User: The target is an addiction module toxin of the RelE/StbE family: MFEIKVEAQFKVDYKRTMRMHPQLKSEFKAAVAELVAHGSLPAEYGAHELSNPGGNYNGHIDFHLSDGLVDVVVLYLPHKTNPMIRLVRMGTHQELFQGPLG

The starting minibinder is: QLSIEEYFAALRKYLKENGPAYDDELEAGIDAIEKYFLENGGTMDEVITALEDLMADNSNFAFEDLLKFEVKLQKQ

Backbone model:
Amino acid sequence: MFEIKVEAQFKVDYKRTMRMHPQLKSEFKAAVAELVAHGSLPAEYGAHELSNPGGNYNGHIDFHLSDGLVDVVVLYLPHKTNPMIRLVRMGTHQELFQGPLG
Amino acid sequence: QLSIEEYFAALRKYLKENGPAYDDELEAGIDAIEKYFLENGGTMDEVITALEDLMADNSNFAFEDLLKFEVKLQKQ
């Protein structure tokens, strides 16, 4: 069993995202259930580690929620040694990575 | 599927047993939300949204506890 922690900014991101796309709540919670149980996600979530040079989120893992109209990214950081997952950010790829000058 | 009353009873039990941040202020906020929805009606999605807002704003670990509680309910 893995512990879940959230960043303060994740709570802001969650409220914004789920108000705009409430249909994604159940898929998000299913993903969290997988993280709590296994510390990892099934392949359909598209999880992969970020490693871009100069990127702000290197070492974080992103995964995707989709309602067919919008693609929402969730960023999380697994603890190096403890069974704990930290939820860091949520939003569209543009909101998280491609905003004006960062 | 739980009624609103059953949901809140299960939530309080979970928080008392598993949530170190469960204090009088959080309990009062939960009580106010339950009272509002029992008096005015609403969907379970609206109830959960109100709880998420309550717990995101003022409690250090209450949001994580609500999330874990809801994940536990989905497994049943």

All structures and changes in binding here are predictions, not measurements.

The first round changes binder phenylalanine 63 to isoleucine and glutamate 70 to serine. Phe63 rests against target Val6, Lys11 and Tyr14, while Glu70 salt-bridges target Lys29. Which way does binding move?

Model: Sharply downward in the prediction, with no reliable placement of the binder. Losing aromatic packing, a charge pair or both could be responsible.

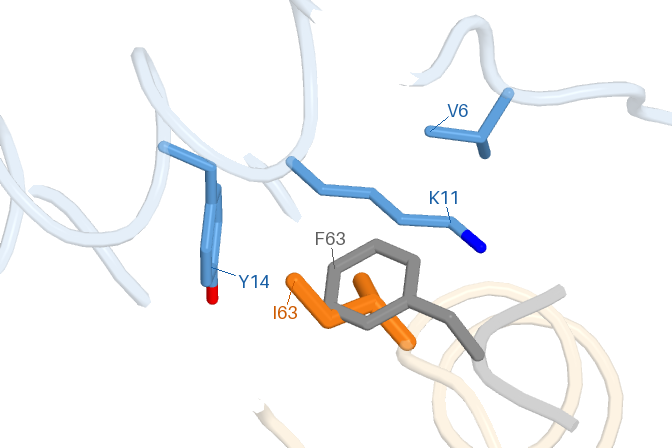
Phenylalanine 63 to isoleucine, with the old side chain gray, the new one orange, and target Val6, Lys11 and Tyr14 blue. These views use one predicted model apiece and draw its polar contacts as dashes; the text follows the consensus of the predictions, so the two can differ.

User: Binder Glu64 touches target Lys5 and Val6, hydrogen-bonding to the latter's backbone. Does changing glutamate 64 to aspartate cost affinity?

Model: No, predicted affinity holds, probably because the shorter acid keeps those contacts. The starting design remains the current lead.

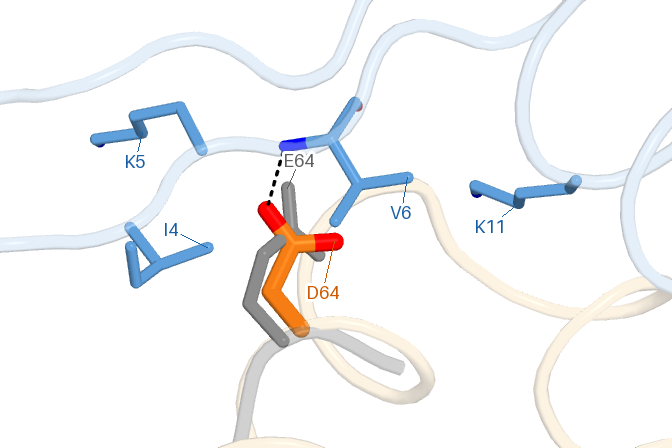
Glutamate 64 to aspartate, beside target Lys5 and Val6.

User: Would changing glutamate 70 to valine, removing the charge paired with target Lys29, make a stronger or weaker candidate?

Model: Weaker, the prediction suggests. Valine still touches Lys29 but cannot form the salt bridge, which likely matters.

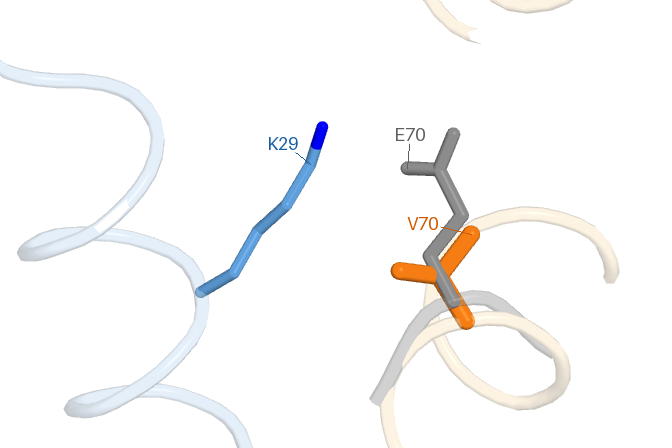
Glutamate 70 to valine, beside target Lys29.

User: Binder Pro20 sits in a loop without steady target contact. Where does proline 20 to lysine take binding?

Model: Upward: predicted binding improves, making this the current lead. Lysine finds no steady partner either, so contacts don't explain the gain.

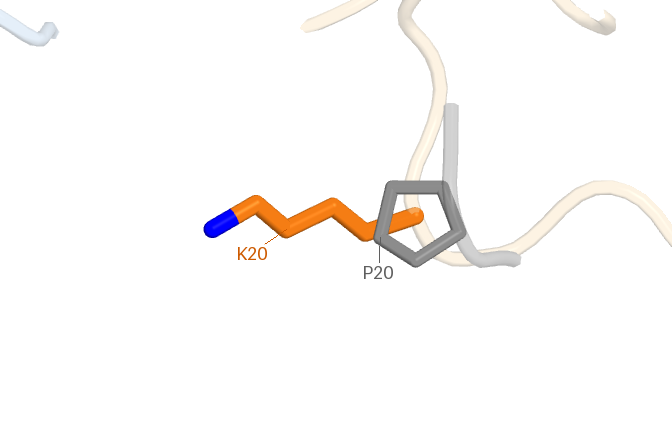
Proline 20 to lysine, with no target residue close enough to draw.

User: Binder Lys68, in helix 4, salt-bridges target Glu3. Do we lose affinity with lysine 68 to methionine?

Model: No, we gain predicted affinity, and the mutation joins the current lead. Methionine meets target Val36, and this hydrophobic contact may outweigh losing both that bridge and one between binder Glu52 and target Lys29.

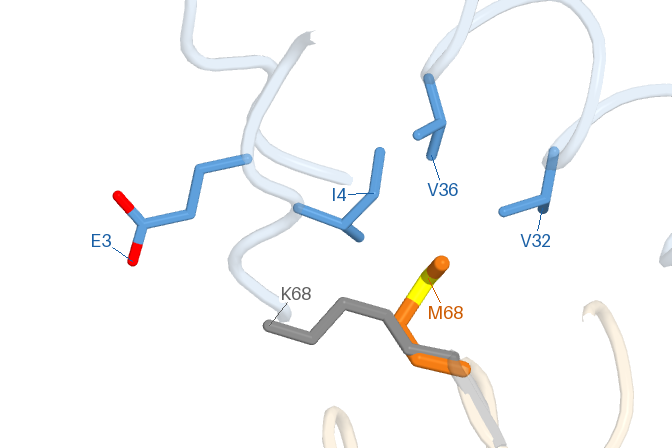
Lysine 68 to methionine, near target Glu3 and Val36.

User: Is the candidate stronger or weaker with glutamate 27 to lysine and glutamine 74 to methionine? Glu27 has no regular target partner; Gln74 touches target Ser26 and Lys29, hydrogen-bonding to Ser26's backbone.

Model: Weaker, as modelled. Met74 lies against target Lys29 and Ala30 without that hydrogen bond, a plausible cost, though this round cannot separate the mutations. Binder Lys27 stays unengaged.

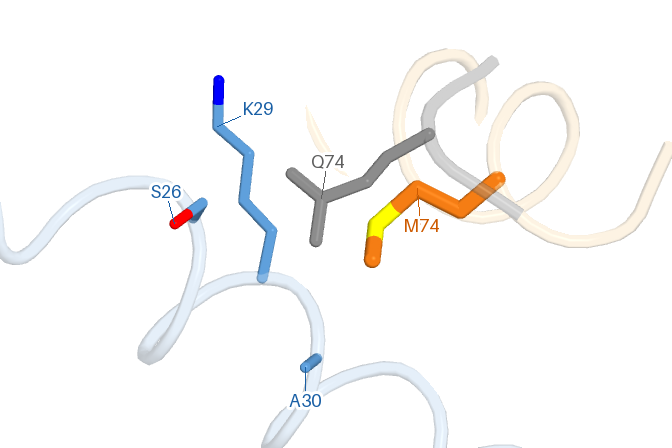
Glutamine 74 to methionine, beside target Ser26, Lys29 and Ala30.

User: Which way does binding go with serine 59 to glutamate and glutamine 74 to leucine? Loop residue Ser59 grazes target Lys11, and Gln74 bonds to target Ser26.

Model: Downward: predicted binding deteriorates. Glu59 still only grazes Lys11, while Leu74 touches target Lys29 but loses Ser26, possibly contributing to the decline.

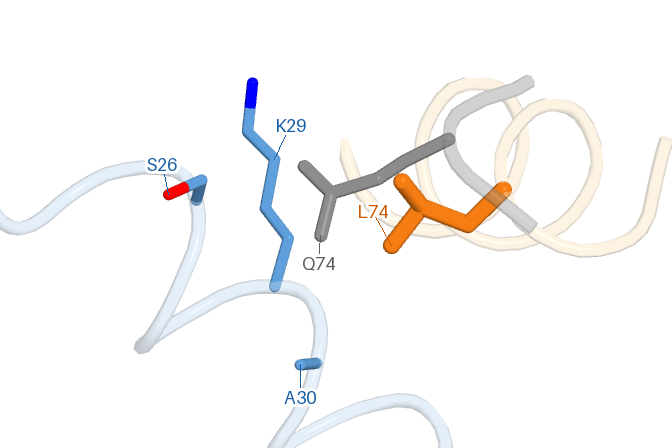
Glutamine 74 to leucine, beside target Ser26, Lys29 and Ala30.

User: Does affinity fall with asparagine 60 to aspartate and methionine 68 to leucine? Asn60 lacks steady target contact, and Met68 touches target Val36.

Model: No, computed affinity is about the same, and the current lead stays. Asp60 touches target Val6 and salt-bridges target Lys11, while Leu68 shifts to target Ile4. Gains and losses may cancel.

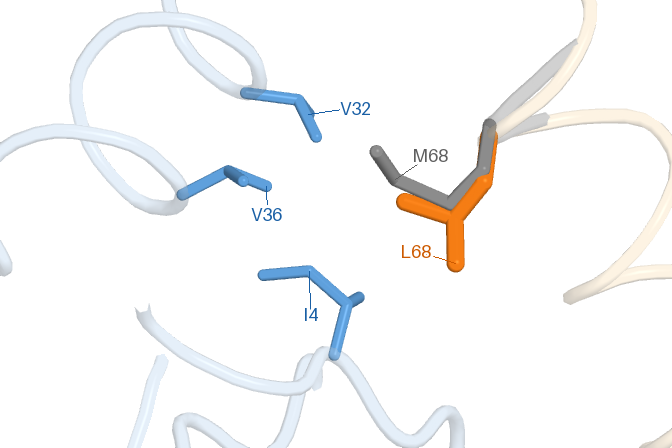
Methionine 68 to leucine, near target Ile4, Val32 and Val36.

User: Is glutamine 74 to methionine alone, replacing the partner of target Ser26, stronger or weaker?

Model: Weaker, by prediction. Methionine again meets target Lys29 and Ala30. This mutation suffices for a loss, probably because its side chain cannot donate glutamine's hydrogen bond.

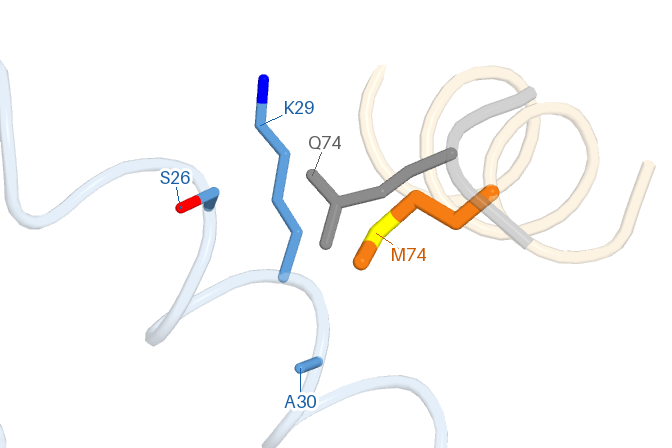
Glutamine 74 to methionine, near target Ser26, Lys29 and Ala30.

User: Suppose glutamine 74 to methionine comes with aspartate 65 to glutamate, at a position without steady target contact. Which direction then?

Model: No directional change is predicted, so the current lead stands. Met74 still lacks the Ser26 bond and Glu65 finds no partner, but binder Asn60 and Ala56 gain hydrogen bonds to target Val6 and Lys11, respectively. Glu65 may compensate indirectly.

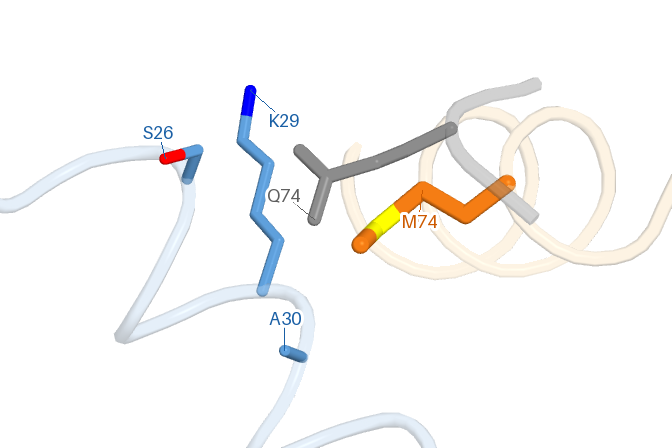
Glutamine 74 to methionine, with target Ser26, Lys29 and Ala30.

User: Binder Asn58, in helix 3, makes no lasting target contact. Do we lose affinity with asparagine 58 to serine?

Model: Yes, predicted affinity falls steeply. Serine merely brushes target Lys11, so contacts don't explain it; asparagine might support the binder's local shape.

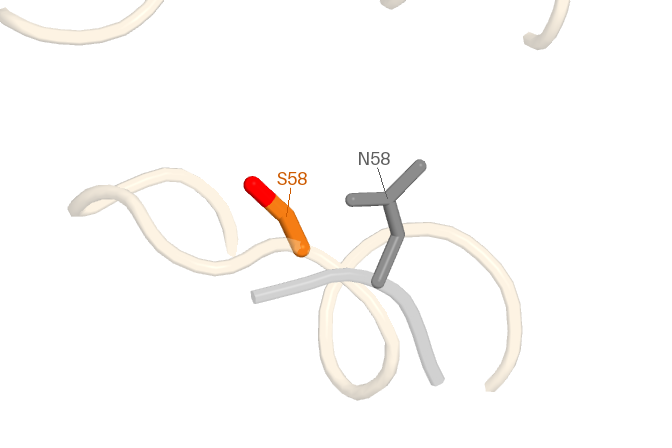
Asparagine 58 to serine, with no target residue close enough to draw.

User: Would serine 59 to histidine with valine 71 to tryptophan be stronger or weaker? Ser59 grazes target Lys11; Val71 nestles against target Lys29, Val32 and Ala33.

Model: Much weaker, the prediction suggests. His59 hardly engages, and Trp71 reaches target Met1, Ala33 and Val36. Binder Leu67 loses target Phe28, and binder Gln74 loses target Ser26, so the bulky ring may displace helix 4, although neither mutation is isolated.

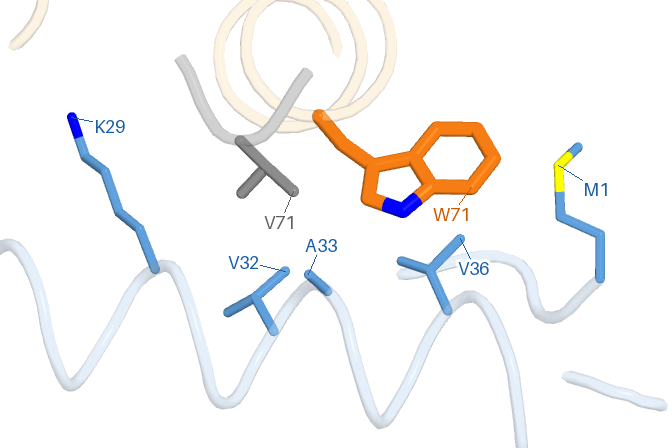
Valine 71 to tryptophan, among target Met1, Lys29, Val32, Ala33 and Val36.

User: In the current lead, binder Lys20 just brushes target Glu3. How does binding move with lysine 20 to tyrosine?

Model: Far downward, as computed. Tyrosine holds no steady contact. Losing a positive charge near Glu3 may matter, but so faint a contact hardly explains the size of the drop.

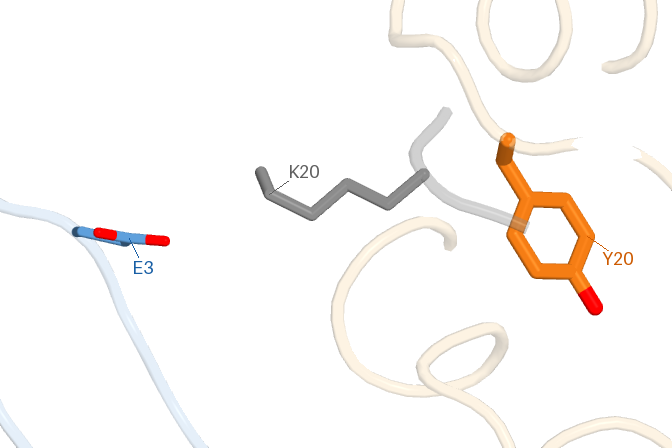
Lysine 20 to tyrosine, near target Glu3.

User: Binder Ala56, in helix 3, lies against target Lys11 and Lys15. Does alanine 56 to tryptophan cost affinity?

Model: Yes, predicted affinity drops greatly. Tryptophan adds hydrogen bonds with Lys11 and reaches target Val12, but binder Asp57 loses its bridge to Lys15, and binder Gln74 its bond to target Ser26. Accommodating the ring probably disturbs the wider interface.

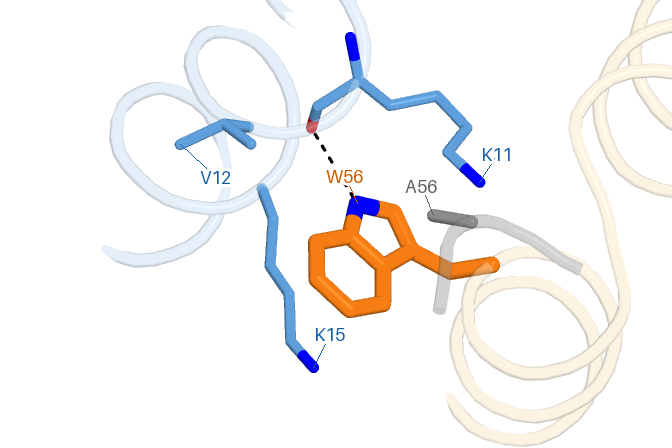
Alanine 56 to tryptophan, beside target Lys11, Val12 and Lys15.

User: And alanine 56 to aspartate, beside those same lysines: stronger or weaker?

Model: Much weaker, as modelled. Asp56 salt-bridges target Lys15, but binder Asp57 loses its own bridge there, and alanine's packing disappears. This spot seems to suit a small, uncharged side chain.

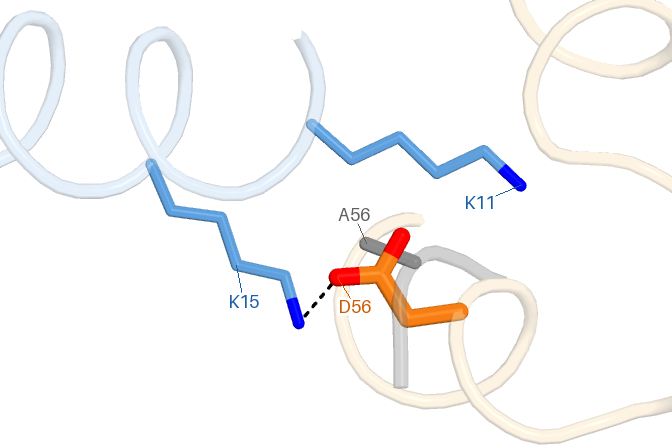
Alanine 56 to aspartate, beside target Lys11 and Lys15.

User: Which way does binding go with phenylalanine 61 to histidine and lysine 75 to glutamine? Phe61 has no consistent target contact, and Lys75 touches target Ala33.

Model: Upward: predicted binding improves, and both mutations enter the current lead. His61 skims target Lys5, Gln75 keeps Ala33, and binder Asn60 gains a hydrogen bond to target Val6's backbone, though some helix 3 contacts go. Less positive charge facing a lysine-rich surface might help, but neither mutation can be credited alone.

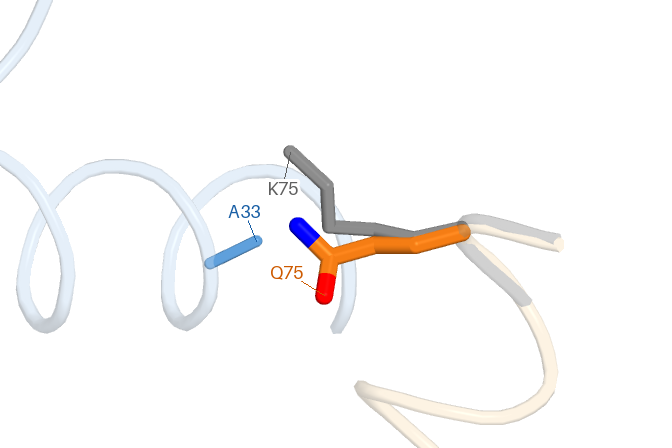
Lysine 75 to glutamine, beside target Ala33.

User: Which design is best overall?

Model: The one combining proline 20 to lysine, phenylalanine 61 to histidine, lysine 68 to methionine and lysine 75 to glutamine. Its interface is confidently modelled, and it is predicted to bind far better than the start: QLSIEEYFAALRKYLKENGKAYDDELEAGIDAIEKYFLENGGTMDEVITALEDLMADNSNHAFEDLLMFEVKLQQQ

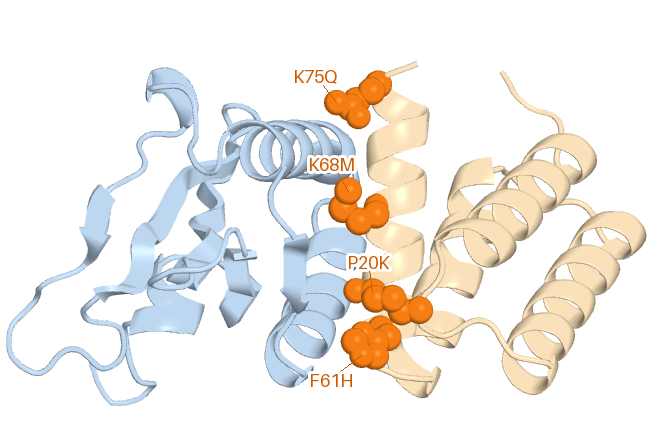
The final complex, with the target pale blue, the binder pale orange and the mutated side chains as orange spheres.

User: What does this target want from a binder?

Model: The predictions favor a hydrophobic face on binder helix 4: aromatic Phe63 against target Val6, Phe10, Lys11 and Tyr14, Leu67 against target Phe28, Met68 against target Ile4 and Val36, and compact Val71 against target Val32 and Ala33.

Around it, they favor acids facing the target's positive charges: binder Glu52 with target Lys25, Asp53 with target Lys15 and Arg19, and Glu70 with target Lys29. Binder Lys20 pairs with target Glu3. Hydrogen bonds to the target backbone come from binder Asn60, Gln74 and either acid at position 64.

They disfavor bulk or negative charge at binder position 56, valine at 70, tyrosine at 20, probably a large ring at 71, and nonpolar replacements at 74 without compensation. They also favor keeping Asn58 over serine, even though it has no steady target contact.